# Mutations in a minibinder against a Myxococcales serine/threonine protein kinase

The starting design was a 91-residue minibinder modelled with its β-strands and adjoining loops against a serine/threonine protein kinase from a Myxococcales bacterium. The target sequence may represent a single domain of that protein. All structures and binding outcomes described here were computed, and none was measured.

Target sequence: MKNSLFALAVTVTAALSALQGCASVAKLDTPSGFATVPHDDTFAYRSLSAKGVVLATRTEKNDLRGNTDFWSESIDLKLTRAGYTKQADKEVTTARGLKGRQLRYAVERRGREHRYWVTVFLKDDRVVLVEAAGDSEHFGAAEATVERSIATLRVD

Starting design: LKEMIEFVIRNLDEVNSWGDPVEDDDYEAVMAYGYESDDYVRYLASLYDKRTGERYAFDIEIDIDDPDDITVDAYRLNGTEFEYVETVDFD

Predicted structure:
Amino acid sequence: MKNSLFALAVTVTAALSALQGCASVAKLDTPSGFATVPHDDTFAYRSLSAKGVVLATRTEKNDLRGNTDFWSESIDLKLTRAGYTKQADKEVTTARGLKGRQLRYAVERRGREHRYWVTVFLKDDRVVLVEAAGDSEHFGAAEATVERSIATLRVD
Amino acid sequence: LKEMIEFVIRNLDEVNSWGDPVEDDDYEAVMAYGYESDDYVRYLASLYDKRTGERYAFDIEIDIDDPDDITVDAYRLNGTEFEYVETVDFD
């Protein structure tokens, strides 16, 4: 089975392809040592380092009208069931004052530890997810700059 | 460029497992991110070409119902941005 990062599966198909270009923009300041990859329909922002540390943002419609706790607990359940071990659960406030909840995990595969952070924000009618991932060595080396980048989140 | 993408694809399980970078004399690759939806699985991989010193990002999309149906958007690093080069289809 292929290793997959968590996908928040609220498949309320808006069904009309004419609106796909209207997705909310959710961008970060790119940390030193990272380079951006062009955005697409799924990811509003992506960047990665030479050592495989990634930052990505995506948005989903909040059709269930869940609050931050609802989405965070749903994510936590799915990741814990997939073998991830929770390392931290903390509040984050962006430079623009947007409040979110950051869940930090580790998972072991083939004797190596991998870290995964997901930070959940609500803006208007959308859930904004900021994901960061990498092996523990390289993620650990980049942790402070990744944390600062996440705090720069802009949702337009 | 197809040769580099084929290196990543044939080593996808090792690259996807978040282990040591997969490498040979020519290339070094590591998986950065994986994503699964109802229709496809996507991987974002970083590849370093030791022969030229160039770095690439490969956005690999695999049809969930047909794992031989693979589409890759390839990007080459220029400064702080990966720039689109081409799309390569497999099957």

At one edge of the interface, binder T80 and F82 formed backbone hydrogen bonds with target T36, while binder L44, Y75 and F82 covered a largely nonpolar patch around target V37, P38 and L48. Binder Y33 and Y35 lay against target F43, and binder R42 and D59 formed salt bridges with target D40 and R46, respectively. Binder residues 17 to 20 faced target R109, R110, R112 and H114. Each variant was compared with the working design, meaning the best design up to that point.

## M31F and Y43W

Once M31F and Y43W were introduced, the binder was predicted to bind about as before. On strand 2, M31 had only grazed target G52, and phenylalanine found no stable partner. On strand 3, Y43 had rested against target K2, whereas tryptophan just reached target L5 in a shifted pose. Neither larger ring gained a substantial contact, and the starting design was retained.

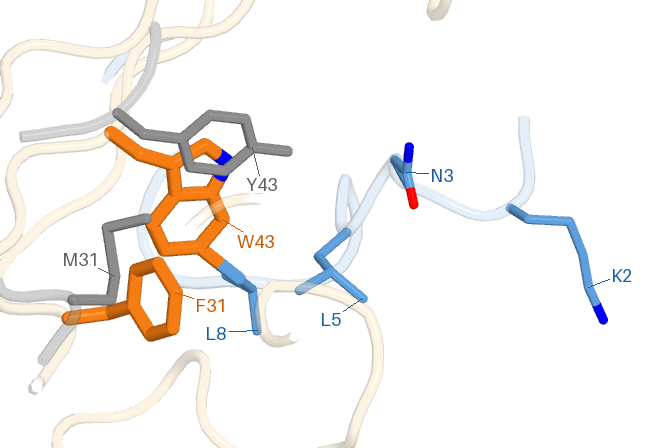
Binder mutations Y43W and M31F, with old side chains in gray, new ones in orange, and target K2, N3, L5 and L8 in blue. The close-ups each come from a single predicted structure, whose polar contacts are dashed; the text counts only contacts that most of the models share.

## R55I and Y75D

Variant R55I/Y75D gave a large loss of predicted affinity. On strand 4, isoleucine gave up the contact that R55 had made with target A50. On strand 5, Y75 had covered target V37 and P38, but aspartate reached only P38, and binder L44 also lost its packing against target L48. A short, charged side chain probably suited this nonpolar patch poorly, although R55I may have contributed. Neither mutation was kept.

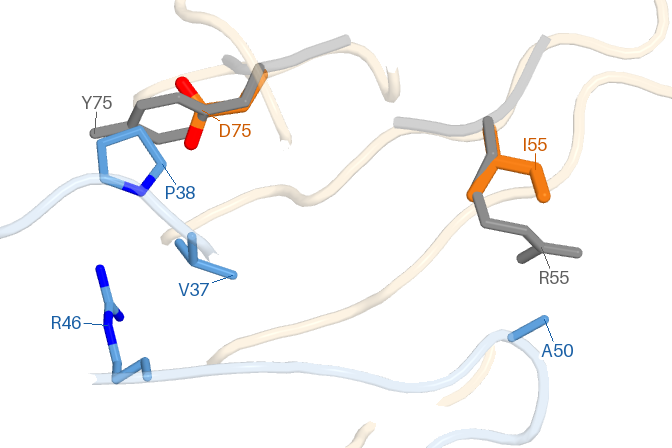
Binder mutations Y75D and R55I with target V37, P38, R46 and A50.

## Y35I and F82R

The Y35I and F82R mutations severely compromised predicted affinity. Y35, on strand 2, had lain against target T42 and F43. F82, on strand 6, had contacted target A35, T36, V37 and L48 while pairing with the T36 backbone. The variant could not be placed reliably on the target, so its contacts were unknown. Putting a charge in the nonpolar site of F82 was a plausible cause, though not an isolated one, and the pair was discarded.

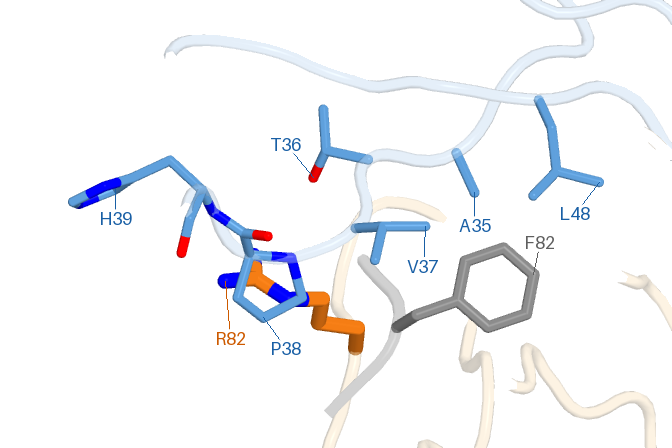
Binder mutation F82R, superimposed on the earlier design's pose, with target A35, T36, V37 and L48.

## Y35L and D59Y

Y35L with D59Y appeared to leave modelled affinity much lower. Leucine lost the packing of Y35 against target T42 and F43 and only brushed target R58. On strand 4, D59Y exchanged a salt bridge with target R46 for contact with F43. The binder shifted, losing the salt bridge from its R42 to target D40 and the contact of its W18 with target L5. Disrupted charge pairing may have accounted for much of the loss, and the variant was dropped.

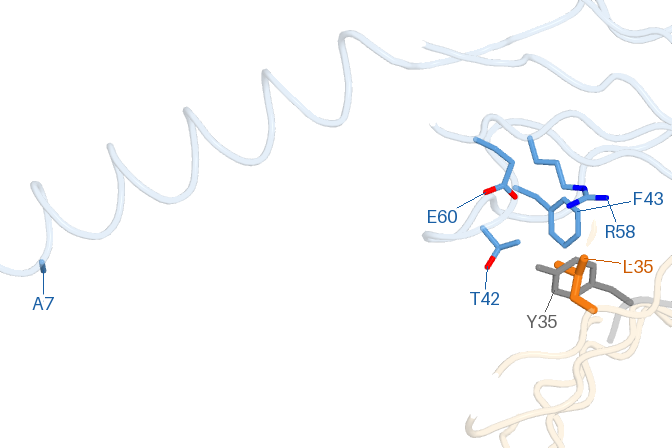
Binder mutation Y35L with target T42, F43 and R58.

## G19S and G34N

With G19S and G34N installed, the design was predicted to be a roughly equivalent binder. Position 19, on strand 1, stayed at the fringe of target R112. On strand 2, G34 had formed a backbone hydrogen bond with target L5, whereas asparagine leaned on target F6. Binder A32 gained contact with target V54, and binder W18 lost target L5. These exchanges may have cancelled out, and the working design was unchanged.

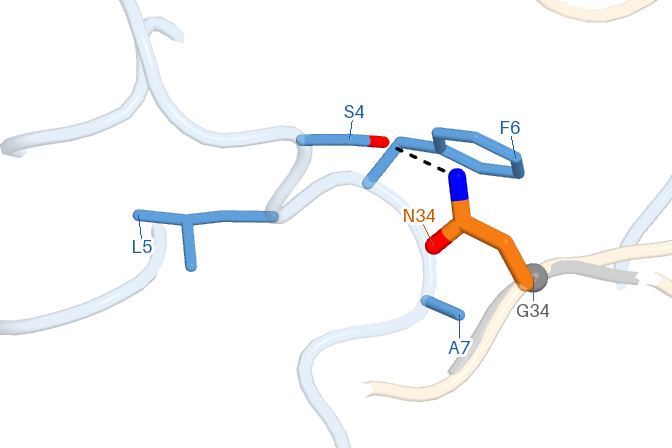
Binder mutation G34N with target S4, L5, F6 and A7.

## T80V and E81P

Once T80V and E81P were introduced, the binder was predicted to bind far more loosely. Valine at loop position 80 preserved the backbone hydrogen bond with target T36. E81, on strand 6, had skimmed target A35 and T36, and proline skimmed only T36. The pose moved, but these small contact changes did not explain so large a loss. Proline restricts the backbone and lacks an amide hydrogen, so it may have strained the strand that paired with the target. Both mutations were rejected.

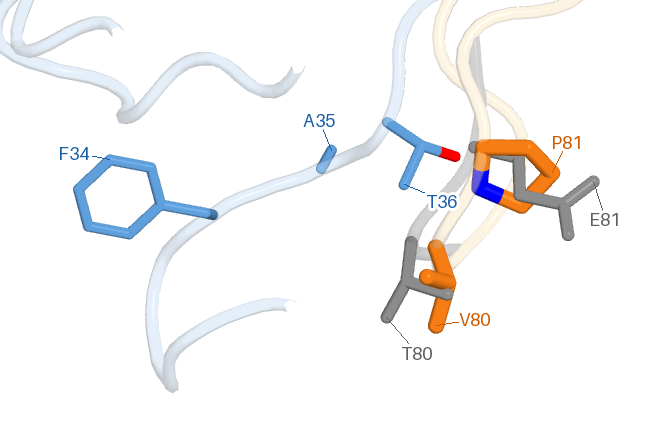
Binder mutations T80V and E81P with target F34, A35 and T36.

## M31I and G34I

Variant M31I/G34I gave a gain in predicted affinity and became the working design. I31 made no lasting contact, where methionine had grazed target G52. I34 packed against target F6 in place of the glycine's backbone hydrogen bond with target L5, and binder W18 traded target L5 for Y116. Asparagine at position 34 had also reached F6 without a net benefit, suggesting that a hydrophobic side chain suited the ring better. Isoleucine also favors β-strands, so either mutation might have helped by stabilizing strand 2.

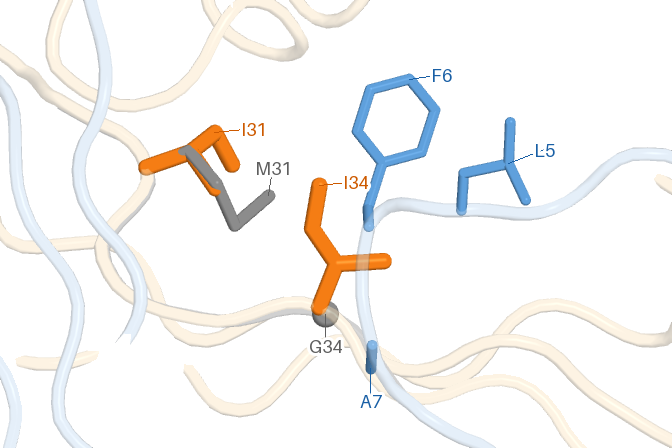
Binder mutations G34I and M31I with target L5, F6 and A7.

## V30M and Y75I

The V30M and Y75I mutations sharply reduced predicted affinity and were not kept. On strand 2, methionine settled against target K51 and G52, which valine had scarcely reached. I75 retained target P38 but lost V37, just as aspartate had. This suggested that hydrophobicity alone was insufficient at position 75 and that the reach of the tyrosine ring mattered, although neither replacement was tested alone.

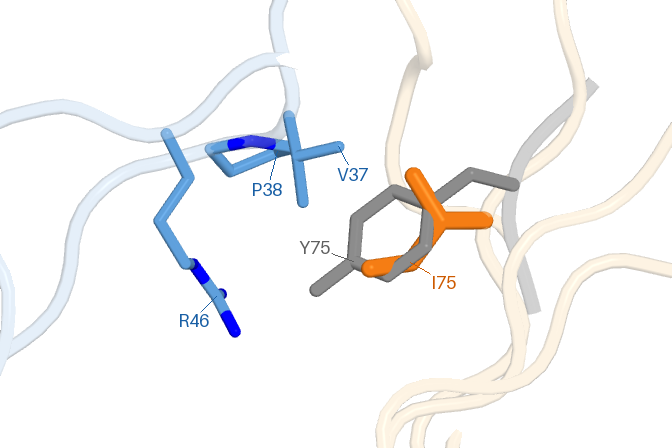
Binder mutation Y75I with target V37, P38 and R46.

## L44F and A45G

L44F with A45G, both on strand 3, seemed to leave computed affinity lower. L44 had contacted target L48, and phenylalanine extended this to target V37, R46 and V54. Position 45 remained marginal to L48. Binder A32 gained target V54, while binder W18 lost target Y116. Broader contact thus did not yield a better design, perhaps because the ring crowded the interface or glycine loosened the strand. The variant was set aside.

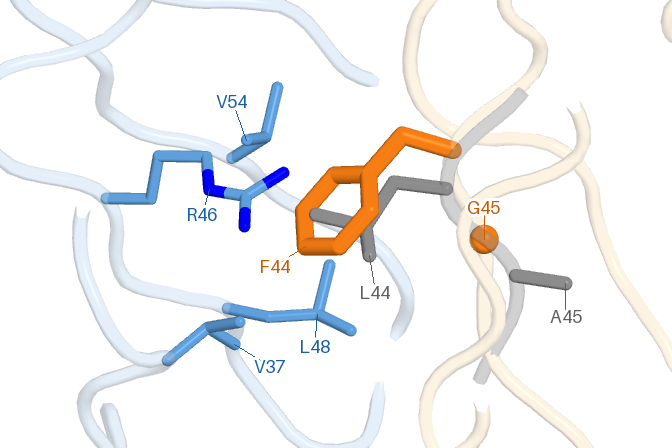
Binder mutations L44F and A45G with target V37, R46, L48 and V54.

## Y35L and A45W

With Y35L and A45W installed, the binder was expected to be about equal to the working design, which was retained. Y35 had contacted target T42, F43 and R58, and leucine kept only F43. Tryptophan lost the alanine's slight contact with target L48. Binder Y33 switched its hydrogen bond from target E131 to R46, binder S17 gained target R109, and binder D20 lost its packing against target R112. The tolerance of Y35L here pointed to D59Y, or its combination with Y35L, as the likelier source of that pair's earlier loss.

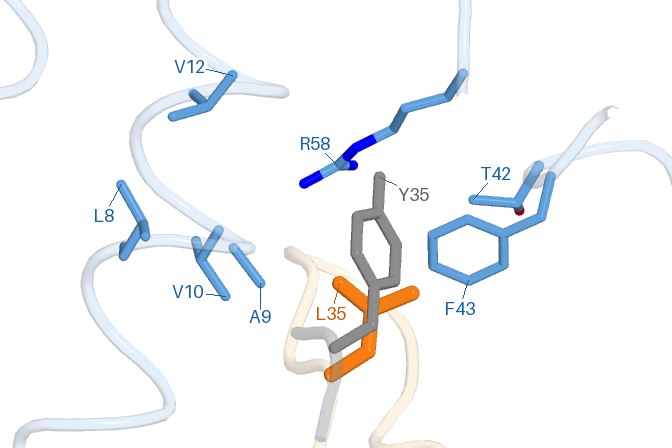
Binder mutation Y35L with target L8, V10, T42, F43 and R58.

## E36M and D38Y

Once E36M and D38Y were in place, the binder was predicted to bind much as before. E36, on strand 2, had lightly touched target K2, S4 and A7, whereas methionine packed against target V10. Loop position 38 moved from a glancing contact with target T11 to one with A14. These peripheral acidic residues apparently mattered little, and neither mutation was carried forward.

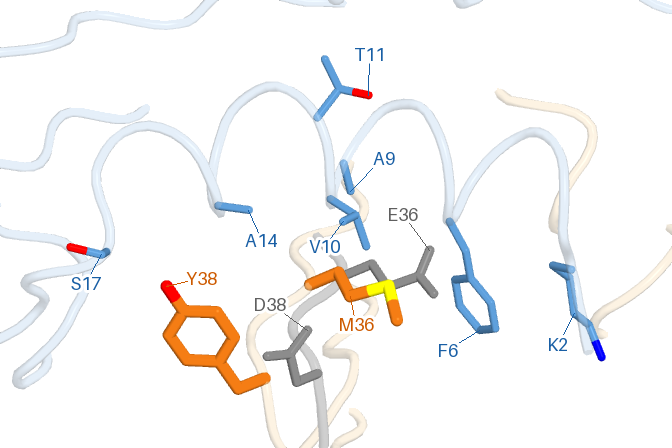
Binder mutations E36M and D38Y with target K2, V10, T11 and A14.

## A32V and E36F

Variant A32V/E36F gave approximate parity in predicted affinity. On strand 2, valine kept the alanine's contacts with target L48 and G52 and added V54. F36 lay against target L5, replacing the faint contacts of glutamate. The pose shifted, and binder Y33 again hydrogen-bonded to target R46 instead of E131. The added nonpolar contact brought no evident benefit, so the working design stood.

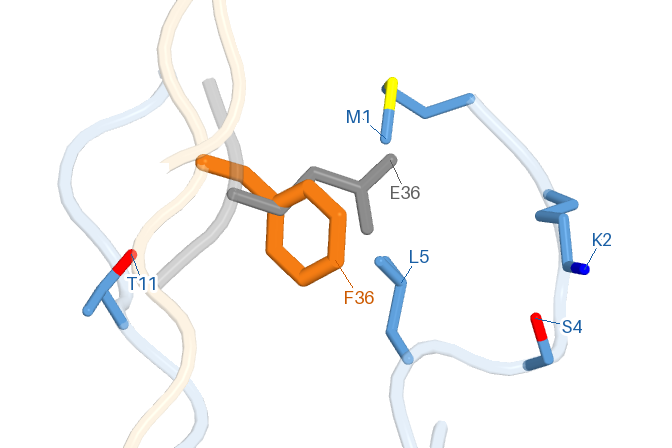
Binder mutation E36F with target K2, S4, L5 and T11.

## N16M and D20Y

The N16M and D20Y mutations largely spared predicted affinity. Loop position 16 had no persistent target contact in either the working design or the variant. On strand 1, D20 had both packed against target R112 and formed a salt bridge with it, and tyrosine kept only the packing. That salt bridge appeared dispensable, possibly because an aromatic ring can also associate favorably with arginine. Neither mutation was adopted.

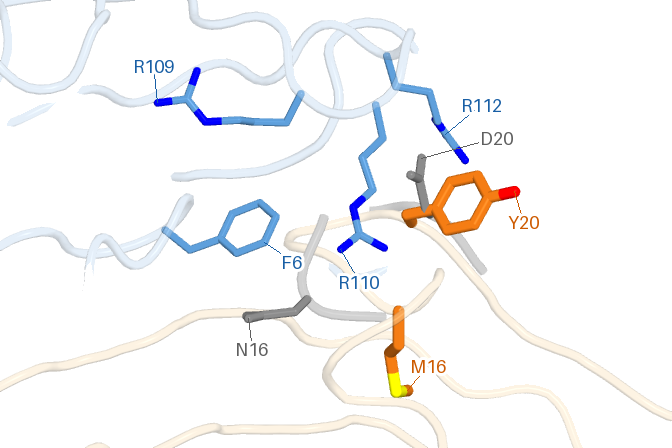
Binder mutations D20Y and N16M with target F6, R109, R110 and R112.

## D20Y and Y33F

D20Y with Y33F appeared to leave modelled affinity about where it was. Y20 again rested against target R112 without the salt bridge. On strand 2, F33 preserved the tyrosine's packing against target F43 and V54 but, lacking the hydroxyl, lost its contact and hydrogen bond with target E131. The ring therefore seemed more important than the hydroxyl. The working design was unchanged.

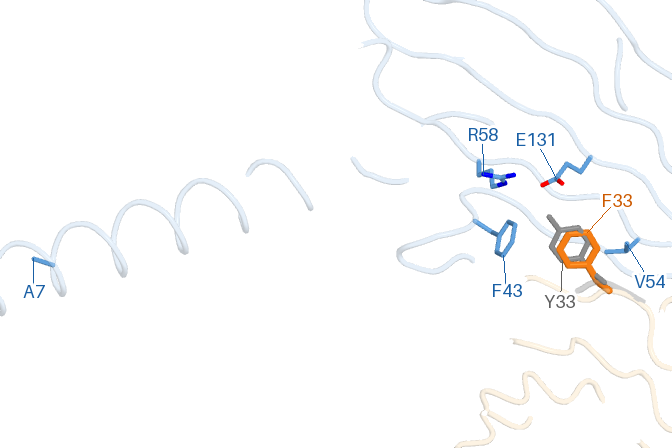
Binder mutation Y33F with target F43, V54, R58 and E131.

## S17V and R42N

With S17V and R42N installed, the design was predicted to be a superior binder, and both mutations were kept. Loop residue S17 had contacted target R110, whereas valine lay against target R109 and H114. On strand 3, R42 had formed a salt bridge with target D40, hydrogen-bonded to T42 and touched F43, but it had also sat near the like charge of target R46. Asparagine made no stable contact.

In the shifted pose, binder W18 gained packing against target V54 and E131 in place of H114, and binder D20 moved its salt bridge from target R112 to R110. Better loop packing, relief of charge repulsion or both could have produced the gain.

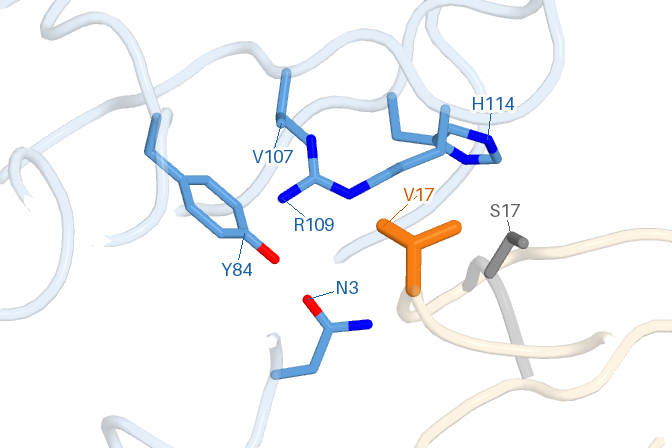
Binder mutation S17V, with the earlier binder superimposed on the new pose, and target Y84, V107, R109 and H114.

## The design carrying S17V, M31I, G34I and R42N

The best design overall combined S17V, M31I, G34I and R42N. It was predicted to bind far better than the starting design, and its interface was modelled with confidence.

Final design: LKEMIEFVIRNLDEVNVWGDPVEDDDYEAVIAYIYESDDYVNYLASLYDKRTGERYAFDIEIDIDDPDDITVDAYRLNGTEFEYVETVDFD

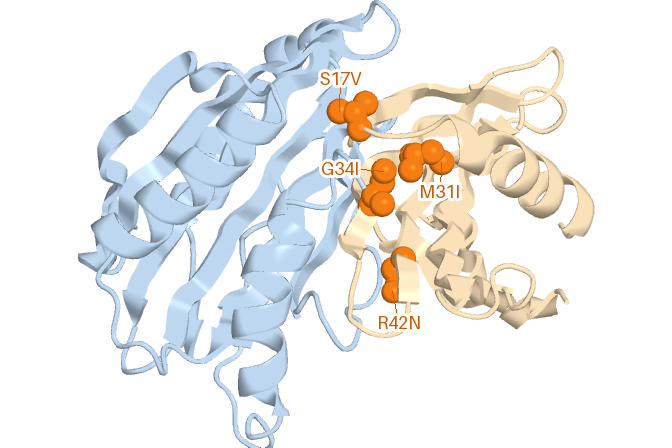
The whole final complex, with the target in pale blue, the binder in pale orange and side chains that differ from the start as orange spheres.

The predictions favored a binder that paired its backbone with target T36 through positions 80 and 82 and covered target V37, P38 and L48 with aromatic Y75 and F82 and aliphatic L44. They also favored an acidic residue at position 59, opposite target R46. Near target F43, either tyrosine or phenylalanine served at binder position 33, and leucine could replace Y35 in the variant where it kept that contact. The gains came with hydrophobic, β-branched residues at binder positions 17, 31 and 34 and a smaller, neutral residue at 42, although only V17 among these held steady contacts in the final complex. Beside it, binder W18 lay against target V54, Y116, E131 and A133.

Because mutations came in pairs, these assignments remained inferences. With that reservation, the predictions argued against shorter side chains at binder position 75, a charge at 82, proline at 81, tyrosine at 59, and phenylalanine at 44 combined with glycine at 45. Larger or more hydrophobic side chains at binder positions 16, 20, 36, 38 and 43 offered no predicted advantage.